# Designing a minibinder against a Neisseria DUF3617 family protein

The binder covers a broad face of the target, a DUF3617 family protein from Neisseria. This surface is built mostly from β-strands, bordered by loops and a stretch of helix, and it mixes aromatic and aliphatic side chains with polar and charged ones.

Target sequence: MFKYILPVLALLAAPLAQSFEVKAGSWQFAHRISWQERESKKTDYVEGAEEMCVSRTAAADYAKAQATELQADGCRIEDAQENGDAAAFRAICENRLTFRMNYQKLSDSRIRVRQVVANPNGSDYVVEGEMQHQNDGAGQCSD

Starting binder, 63 residues long: MEELKLEYSDGTVKTLPAKNKEQKKANKFFLDFLLSNAEDDEEKDKILENFYQKPPKRPGGSV

The two are predicted to dock like this:
Amino acid sequence: MFKYILPVLALLAAPLAQSFEVKAGSWQFAHRISWQERESKKTDYVEGAEEMCVSRTAAADYAKAQATELQADGCRIEDAQENGDAAAFRAICENRLTFRMNYQKLSDSRIRVRQVVANPNGSDYVVEGEMQHQNDGAGQCSD
Amino acid sequence: MEELKLEYSDGTVKTLPAKNKEQKKANKFFLDFLLSNAEDDEEKDKILENFYQKPPKRPGGSV
């Protein structure tokens, strides 16, 4: 008596992959760069801010655009994961460097960024901060 | 203008300009971080040359 058995498969929906899309245009990245001094073991840091221009092409999938830049510099990308609100990947680069990148949308105009760079012989080097969208000057941003 | 001196294994010195004190500080640490992982003088010199030719966009790294 199997005439009433619907394939359960018909009710399963695969999740759709979503890109980490951001607004194109001018952004400000306000950040702290921190590290542990070898001799003292104390954490030291610098703070800064810079303007960034995100092209329409990069905006469509910002994490992929960043990973592509690292690939062009000779890195291999691993463990890439993303959805519309968060993205992460590792980049294995020359000289045994590992970059771990994390992005999180806080809102349509604010993105949390964290980069950890590690090597086997040193303490981690950490860049963390927020990108804040400034305006839609995307027509002047080039890839 | 601040400067970061890059000293190669043969004694050659090149300079990398830094726009401010904080950029110099972060760039010095990041360079020392990279050099600490080098296995020999050849690798150190390659790291120095790459750092000179393609300086970081921001103090100490990229995002």

The binder lays its first helix across the target's strands and makes further contact through its C-terminal tail. Every structure and outcome here is a computational prediction, and none comes from an experiment. Each design is made from the current lead and compared with it, beginning with the starting binder.

## 1. N37Q

With N37Q, the modelled interface deteriorates sharply. Binder N37, in the first helix, hydrogen-bonds with target N95, R96 and N121 and rests against N119 and P120. Glutamine keeps the amide but carries it one carbon farther out, and the binder can no longer be placed reliably. This polar network probably depends on the shorter reach of asparagine.

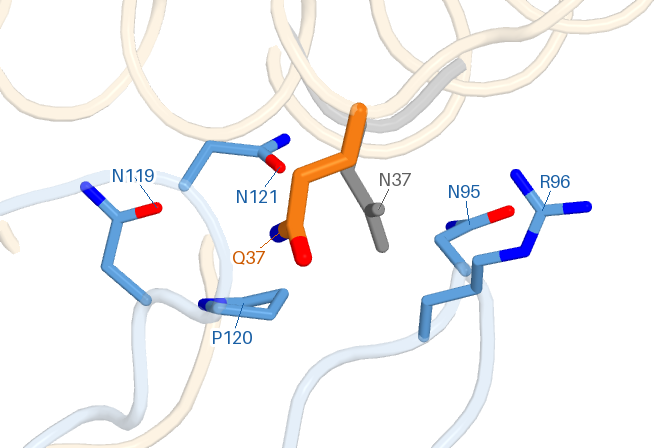
N37Q, with the old side chain in gray, the new one in orange, and target N95, R96, N119, P120 and N121 in blue. Only one of the repeated predictions is pictured each time, with dashes for its possible hydrogen bonds; the text counts only contacts that most of the models share.

## 2. Q23K

Q23K is expected to give a much weaker binder. Binder Q23, also in the first helix, has no consistent contact with the target, yet the lysine variant has no dependable binding mode. The contacts do not explain this result.

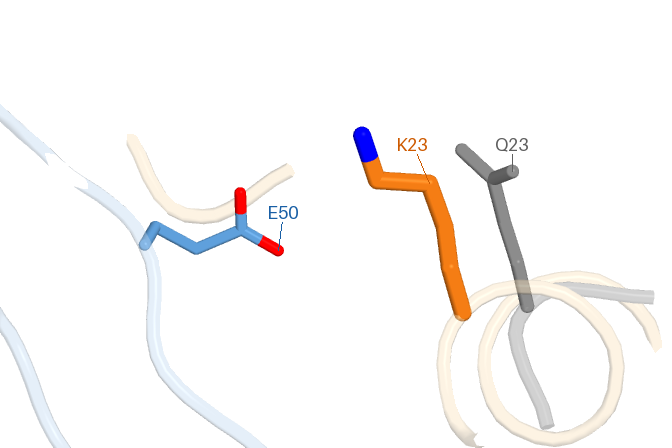
Q23K, shown with target E50.

## 3. E39G

E39G makes the modelled interface deteriorate. Binder E39, in the loop between the helices, lies against target R96 and forms a salt bridge with it. With glycine, the binder's placement becomes uncertain. The lost charge pair may be responsible, as may a more flexible loop.

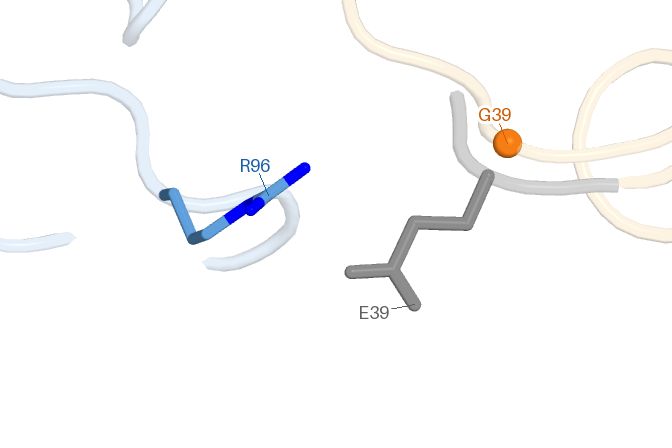
E39G, shown with target R96.

## 4. K25W + N37D + I47S + S62N

A far weaker binder is predicted for K25W + N37D + I47S + S62N. In the current lead, binder K25 lies across target W35 and V46 and pairs with D44, while binder N37 holds its polar network. Binder I47 touches target N95, and binder S62 has a backbone hydrogen bond with target Q115. The variant yields no trustworthy complex, so the damage cannot be traced to one change.

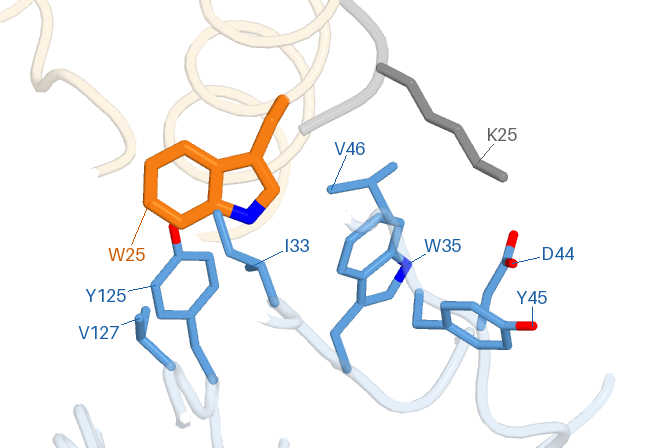
K25W, laid onto the earlier design's pose, with target W35, D44, V46 and their neighbours.

## 5. Y8F + P17K + Q23E + F29G

The modelled interface improves greatly with Y8F + P17K + Q23E + F29G. Binder positions 8 and 17, in strands, and 23, in the first helix, make no lasting target contact before or after. Binder F29 sits against target W35 and Y125, which glycine only grazes. Elsewhere, binder F33 gains contact with target L97 and D124, and binder S62 with target L70, while binder V63 leaves target V113.

Removing a bulky ring may let the helix settle better, although no change is tested alone. This design becomes the current lead, and all four changes carry forward.

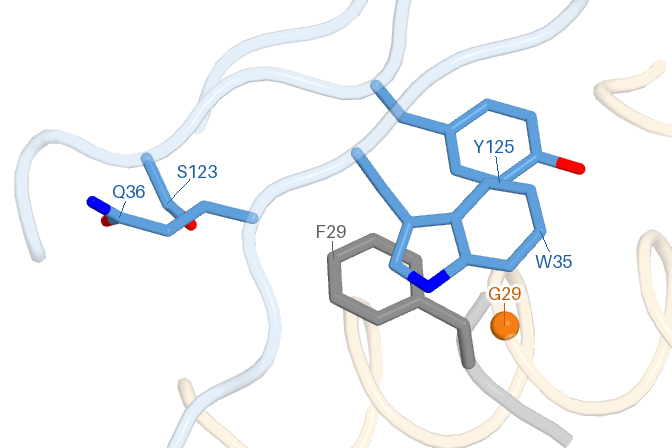
F29G, shown with target W35, Q36, S123 and Y125.

## 6. F33W

F33W causes a large deterioration in the modelled interface. Binder F33, in the first helix, nestles among target L97, V117, A118, N119, D124 and Y125. Tryptophan keeps these neighbours but trades a backbone hydrogen bond with target N119 for a hydrogen bond to S123. Binder N37 also loses its bonds to target N95 and R96, suggesting that the larger ring disturbs the next helical turn.

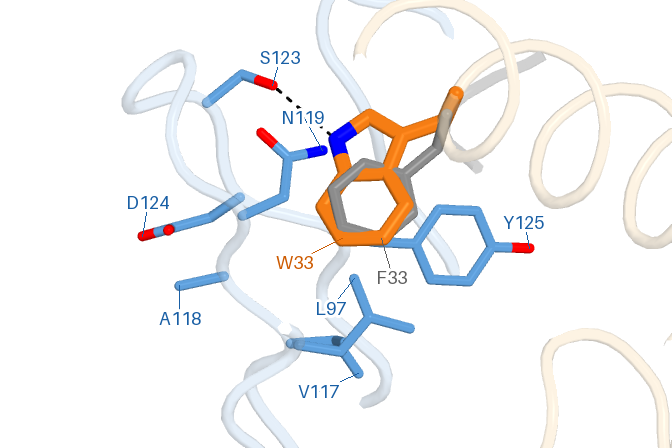
F33W among target L97, V117, N119, S123 and Y125.

## 7. A26E

The A26E design is expected to be a weaker binder. Binder A26, in the first helix, has a backbone hydrogen bond with target Y125. Glutamate loses it and presses on target I33 and V46, probably a poor setting for a charge that prefers water. Tail contacts rearrange too, and binder K57 loses its salt bridge to target E69.

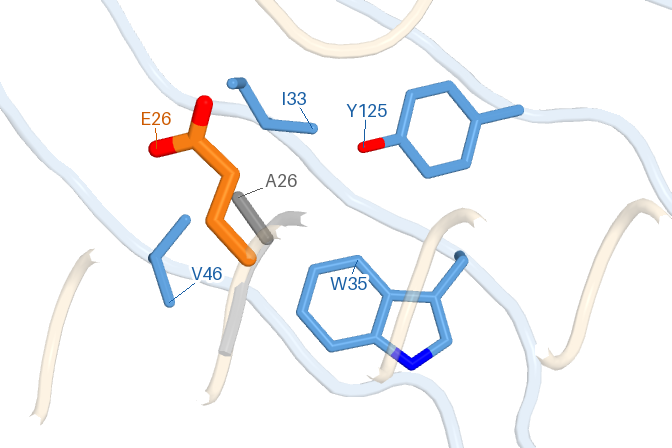
A26E, shown with target I33, W35, V46 and Y125.

## 8. G29K

Under G29K, the modelled interface deteriorates. Where glycine hardly reaches the target, lysine lies against target W35 and Y125 and forms a salt bridge with E37. These added contacts look favorable and do not explain the outcome. Together with design 5, the result suggests that binder position 29 is better left small.

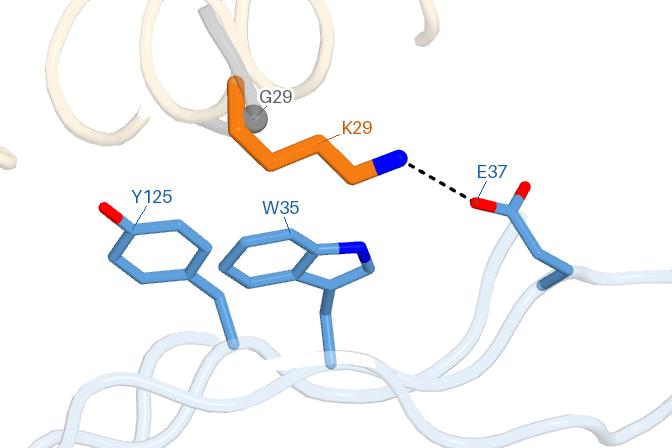
G29K, shown with target W35, E37 and Y125.

## 9. E22N + A26Q + F33N + I47K

E22N + A26Q + F33N + I47K gives a weaker predicted binder. Binder position 22 stays peripheral, binder Q26 adds contact with target I33 and V46, and binder K47 bonds to the backbone of target N95. However, binder N33 retains only target N119 and Y125 from the ring's former surroundings, and binder L34 and N37 lose contacts too. Binder F30 now reaches target L97 and V117. Losing the ring at position 33 is a plausible cause, though it is not isolated.

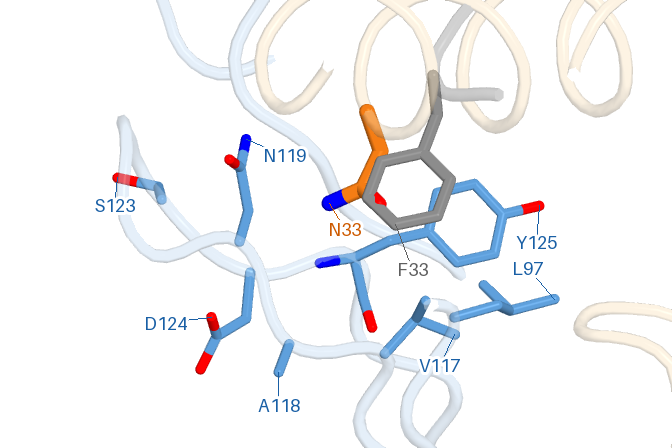
F33N among target L97, V117, N119 and Y125.

## 10. E22Y + G29R + F33A + G60I

With E22Y + G29R + F33A + G60I, the modelled interface deteriorates severely, and no reliable arrangement emerges. Binder E22 only brushes the target in the current lead, but the other changes put bulk at position 29, remove the F33 ring and replace a tail glycine whose backbone bonds with target Q115. Any of these could contribute.

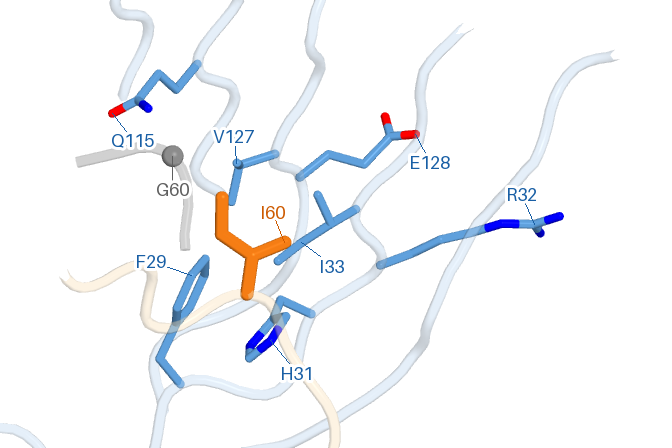
G60I, laid onto the earlier design's pose, with target F29, I33, Q115, V127 and their neighbours.

## 11. K25R + A26V + S36M + K57Q

A weaker binder is expected from K25R + A26V + S36M + K57Q. Binder R25 keeps the salt bridge to target D44 and bonds to the Y45 backbone, but leaves W35. Binder V26 adds contact with target I33, W35 and V46, and binder M36 reaches target R38. In the tail, binder Q57 gives up the salt bridge to target E69. The added packing apparently fails to offset the losses.

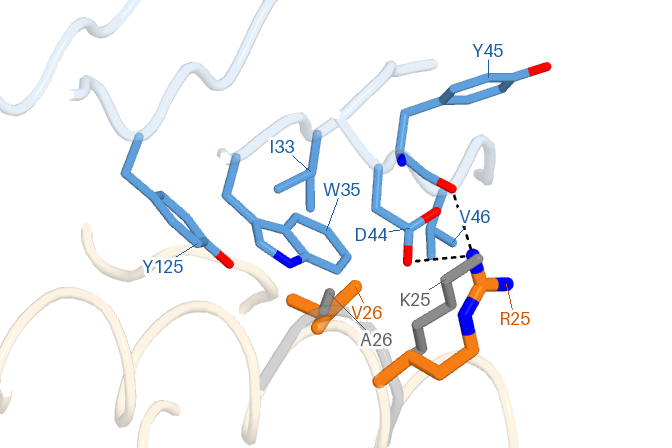
K25R and A26V, shown with target I33, W35, D44, Y45, V46 and Y125.

## 12. A26G + D41E + N50D + S62I

The modelled interface deteriorates with A26G + D41E + N50D + S62I. Binder G26 keeps the backbone bond with target Y125, and binder positions 41 and 50, in the second helix, stay off the interface. Binder I62 exchanges serine's hydrogen bond to target Q66 for wider packing on Q66, E69, L70 and M101, while binder K57 parts from target E69. The cost could lie in those polar losses or in glycine loosening the helix.

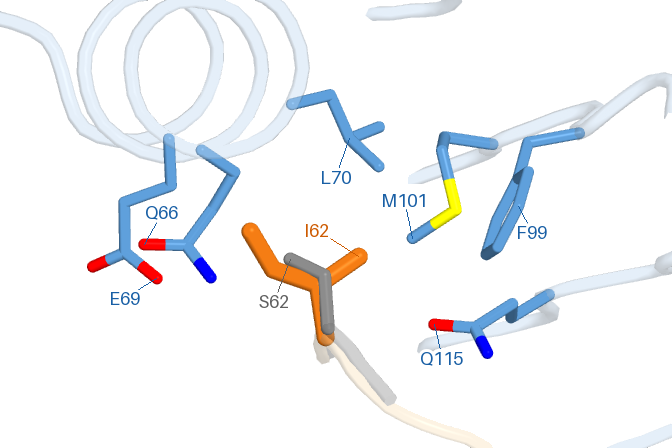
S62I among target Q66, E69, L70, M101 and Q115.

## 13. F30M + S36R + E39Q + I47V

F30M + S36R + E39Q + I47V is predicted to weaken binding. Binder M30 still meets target Y125, binder Q39 leans on target R96, and binder V47, like isoleucine, skims target N95. Binder R36 extends to target Q36, R38 and S123. Meanwhile, binder F33 loses its backbone bond with target N119, binder N37 leaves target P120, and binder K57 loses its salt bridge. The long arginine may unsettle its neighbours, but the changes cannot be separated here.

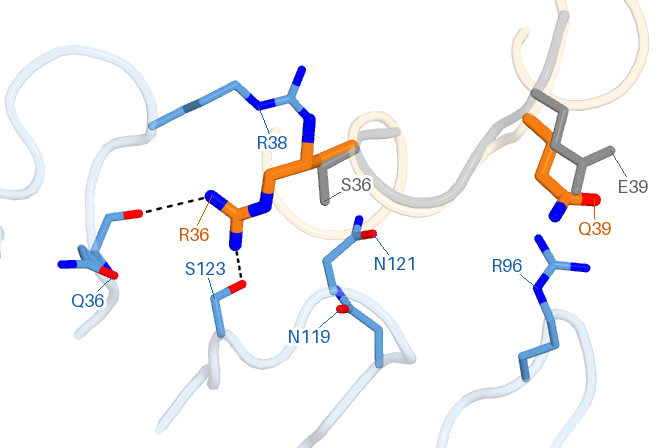
S36R and E39Q, shown with target Q36, R38, R96, N121 and S123.

## 14. R58E

After the charge reversal R58E, the modelled interface deteriorates. Binder R58, in the tail, lies along target E50 and M52 and forms a salt bridge with E50. Glutamate loses these contacts and puts a negative charge beside that same acid, so repulsion is a likely explanation. The neighbouring bridge from binder K57 to target E69 also disappears.

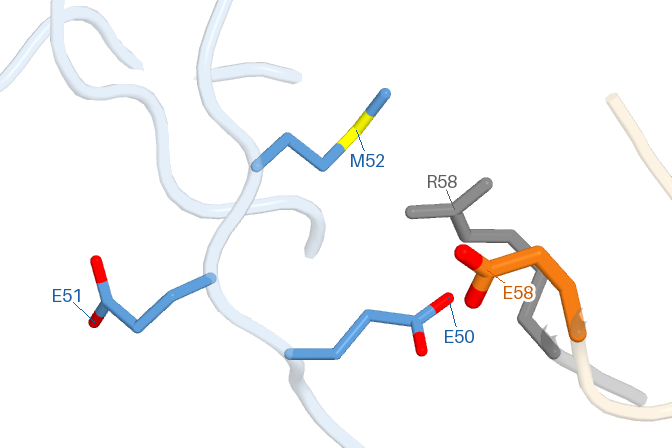
R58E, shown with target E50, E51 and M52.

## 15. F30I

F30I is expected to make a weaker binder. Both side chains reach from the first helix to target Y125, but with isoleucine, binder P59 loses contact with target I33. A flat aromatic ring may fit against the tyrosine better than an aliphatic chain, which is also consistent with the methionine in design 13.

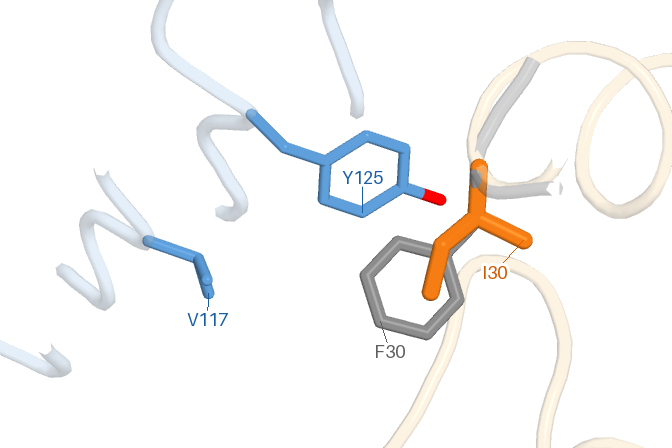
F30I, shown with target V117 and Y125.

## 16. S36I

The modelled interface deteriorates with S36I. Binder S36 hydrogen-bonds to target N121, whereas isoleucine presses against target R38 and N121 and bonds only through the backbone. The binder shifts, and its tail loses contacts with target I33, E69 and Q115. This spot seems to suit a small polar residue, in keeping with the designs carrying methionine and arginine here.

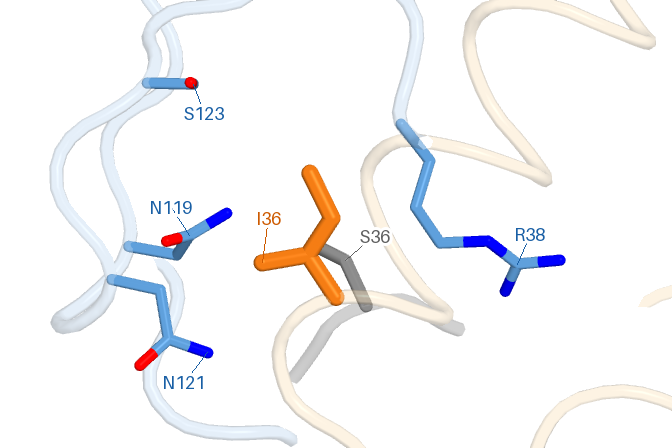
S36I, shown with target R38, N119, N121 and S123.

## 17. A26D

A much weaker binder is predicted for A26D. Aspartate touches target V46 and hydrogen-bonds to Y125 in place of alanine's backbone bond, while binder S62 leaves target L70. As with glutamate, the likely problem is a carboxylate partly shielded from water by nonpolar neighbours.

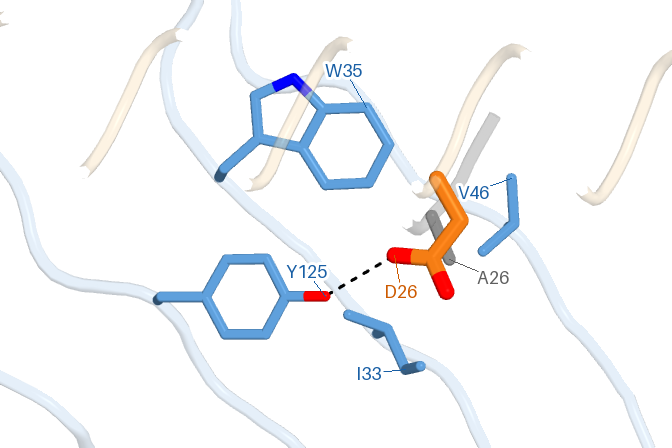
A26D, shown with target I33, W35, V46 and Y125.

## 18. K25L + F30W + F33Q + K57E

K25L + F30W + F33Q + K57E makes the modelled interface deteriorate greatly. Binder L25 still covers target W35 and V46 but cannot pair with D44, and binder E57 no longer engages target E69. Binder Q33 keeps only target N119 and Y125, while binder W30 spreads onto target L97, F99 and V117. That larger ring seems unable to make up for the lost salt bridges and phenylalanine packing.

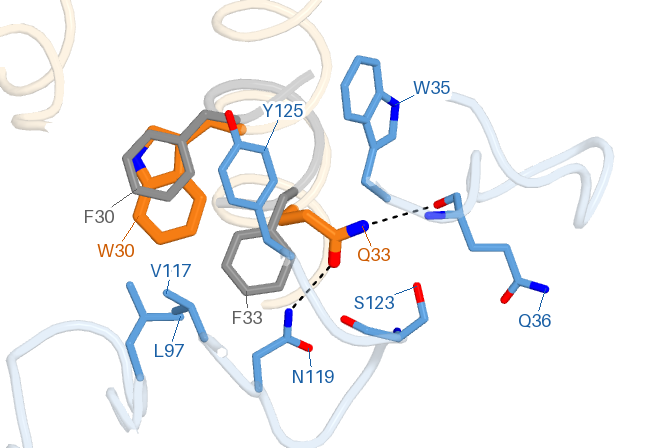
F33Q and F30W among target W35, L97, V117, N119 and Y125.

## 19. I47V

With I47V, the modelled interface improves, and this design becomes the current lead. Binder I47, in the second helix, only skims target N95, and the shorter valine has no regular target contact. In the tail, binder V63 gains backbone hydrogen bonds with target Y103 and Q115, as binder S62 loses its bond to Q115. The local contacts do not explain this distant effect. Design 13 also contains I47V, which shows how a useful change can be hidden by its companions.

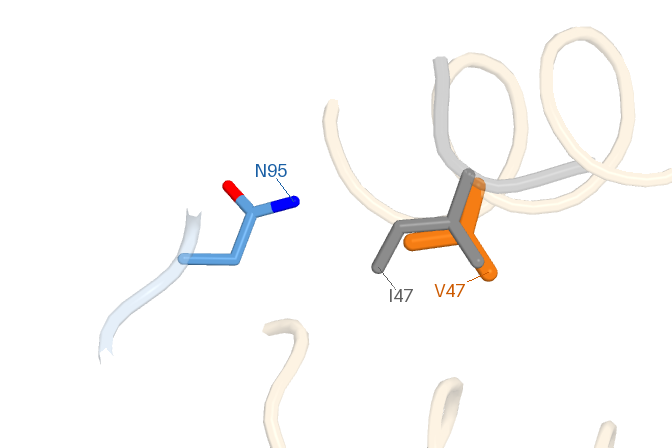
I47V, shown with target N95.

## The resulting binder

Design 19 is the best overall. It carries Y8F + P17K + Q23E + F29G + I47V, its interface is predicted with confidence, and it is expected to be a much stronger binder than the starting design.

Final sequence: MEELKLEFSDGTVKTLKAKNKEEKKANKGFLDFLLSNAEDDEEKDKVLENFYQKPPKRPGGSV

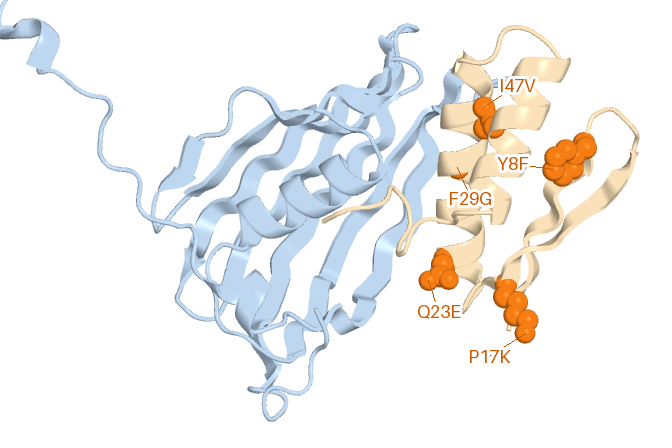
The whole final complex, with the target in pale blue, the binder in pale orange and the side chains that differ from the start as orange spheres.

## What this target wants from a binder

Along the binder's first helix, the predictions favor phenylalanine at 33, set among target L97, V117, N119 and Y125 and supported by binder F30 and L34. They favor short polar side chains, binder S36 and N37, beside the target's N119 to N121 segment. Lysine suits binder position 25, where its chain covers target W35 and V46 and its charge meets D44. Small residues are preferred nearby, with alanine at binder position 26 and glycine at 29. In the second helix, valine is favored over isoleucine at 47.

In the tail, the predictions favor positive charge at binder position 58, facing target E50, and probably at 57, facing target E69. Binder P59 and V63 supply nonpolar packing, while binder G60, S62 and V63 provide hydrogen bonds.

The predictions argue against acids at binder positions 26 and 58, lysine at 23 or 29, glycine at 39, longer side chains at 36 and 37, and replacing either F30 or F33. Extra contacts alone are a poor guide, since several designs gain them while the modelled interface as a whole deteriorates.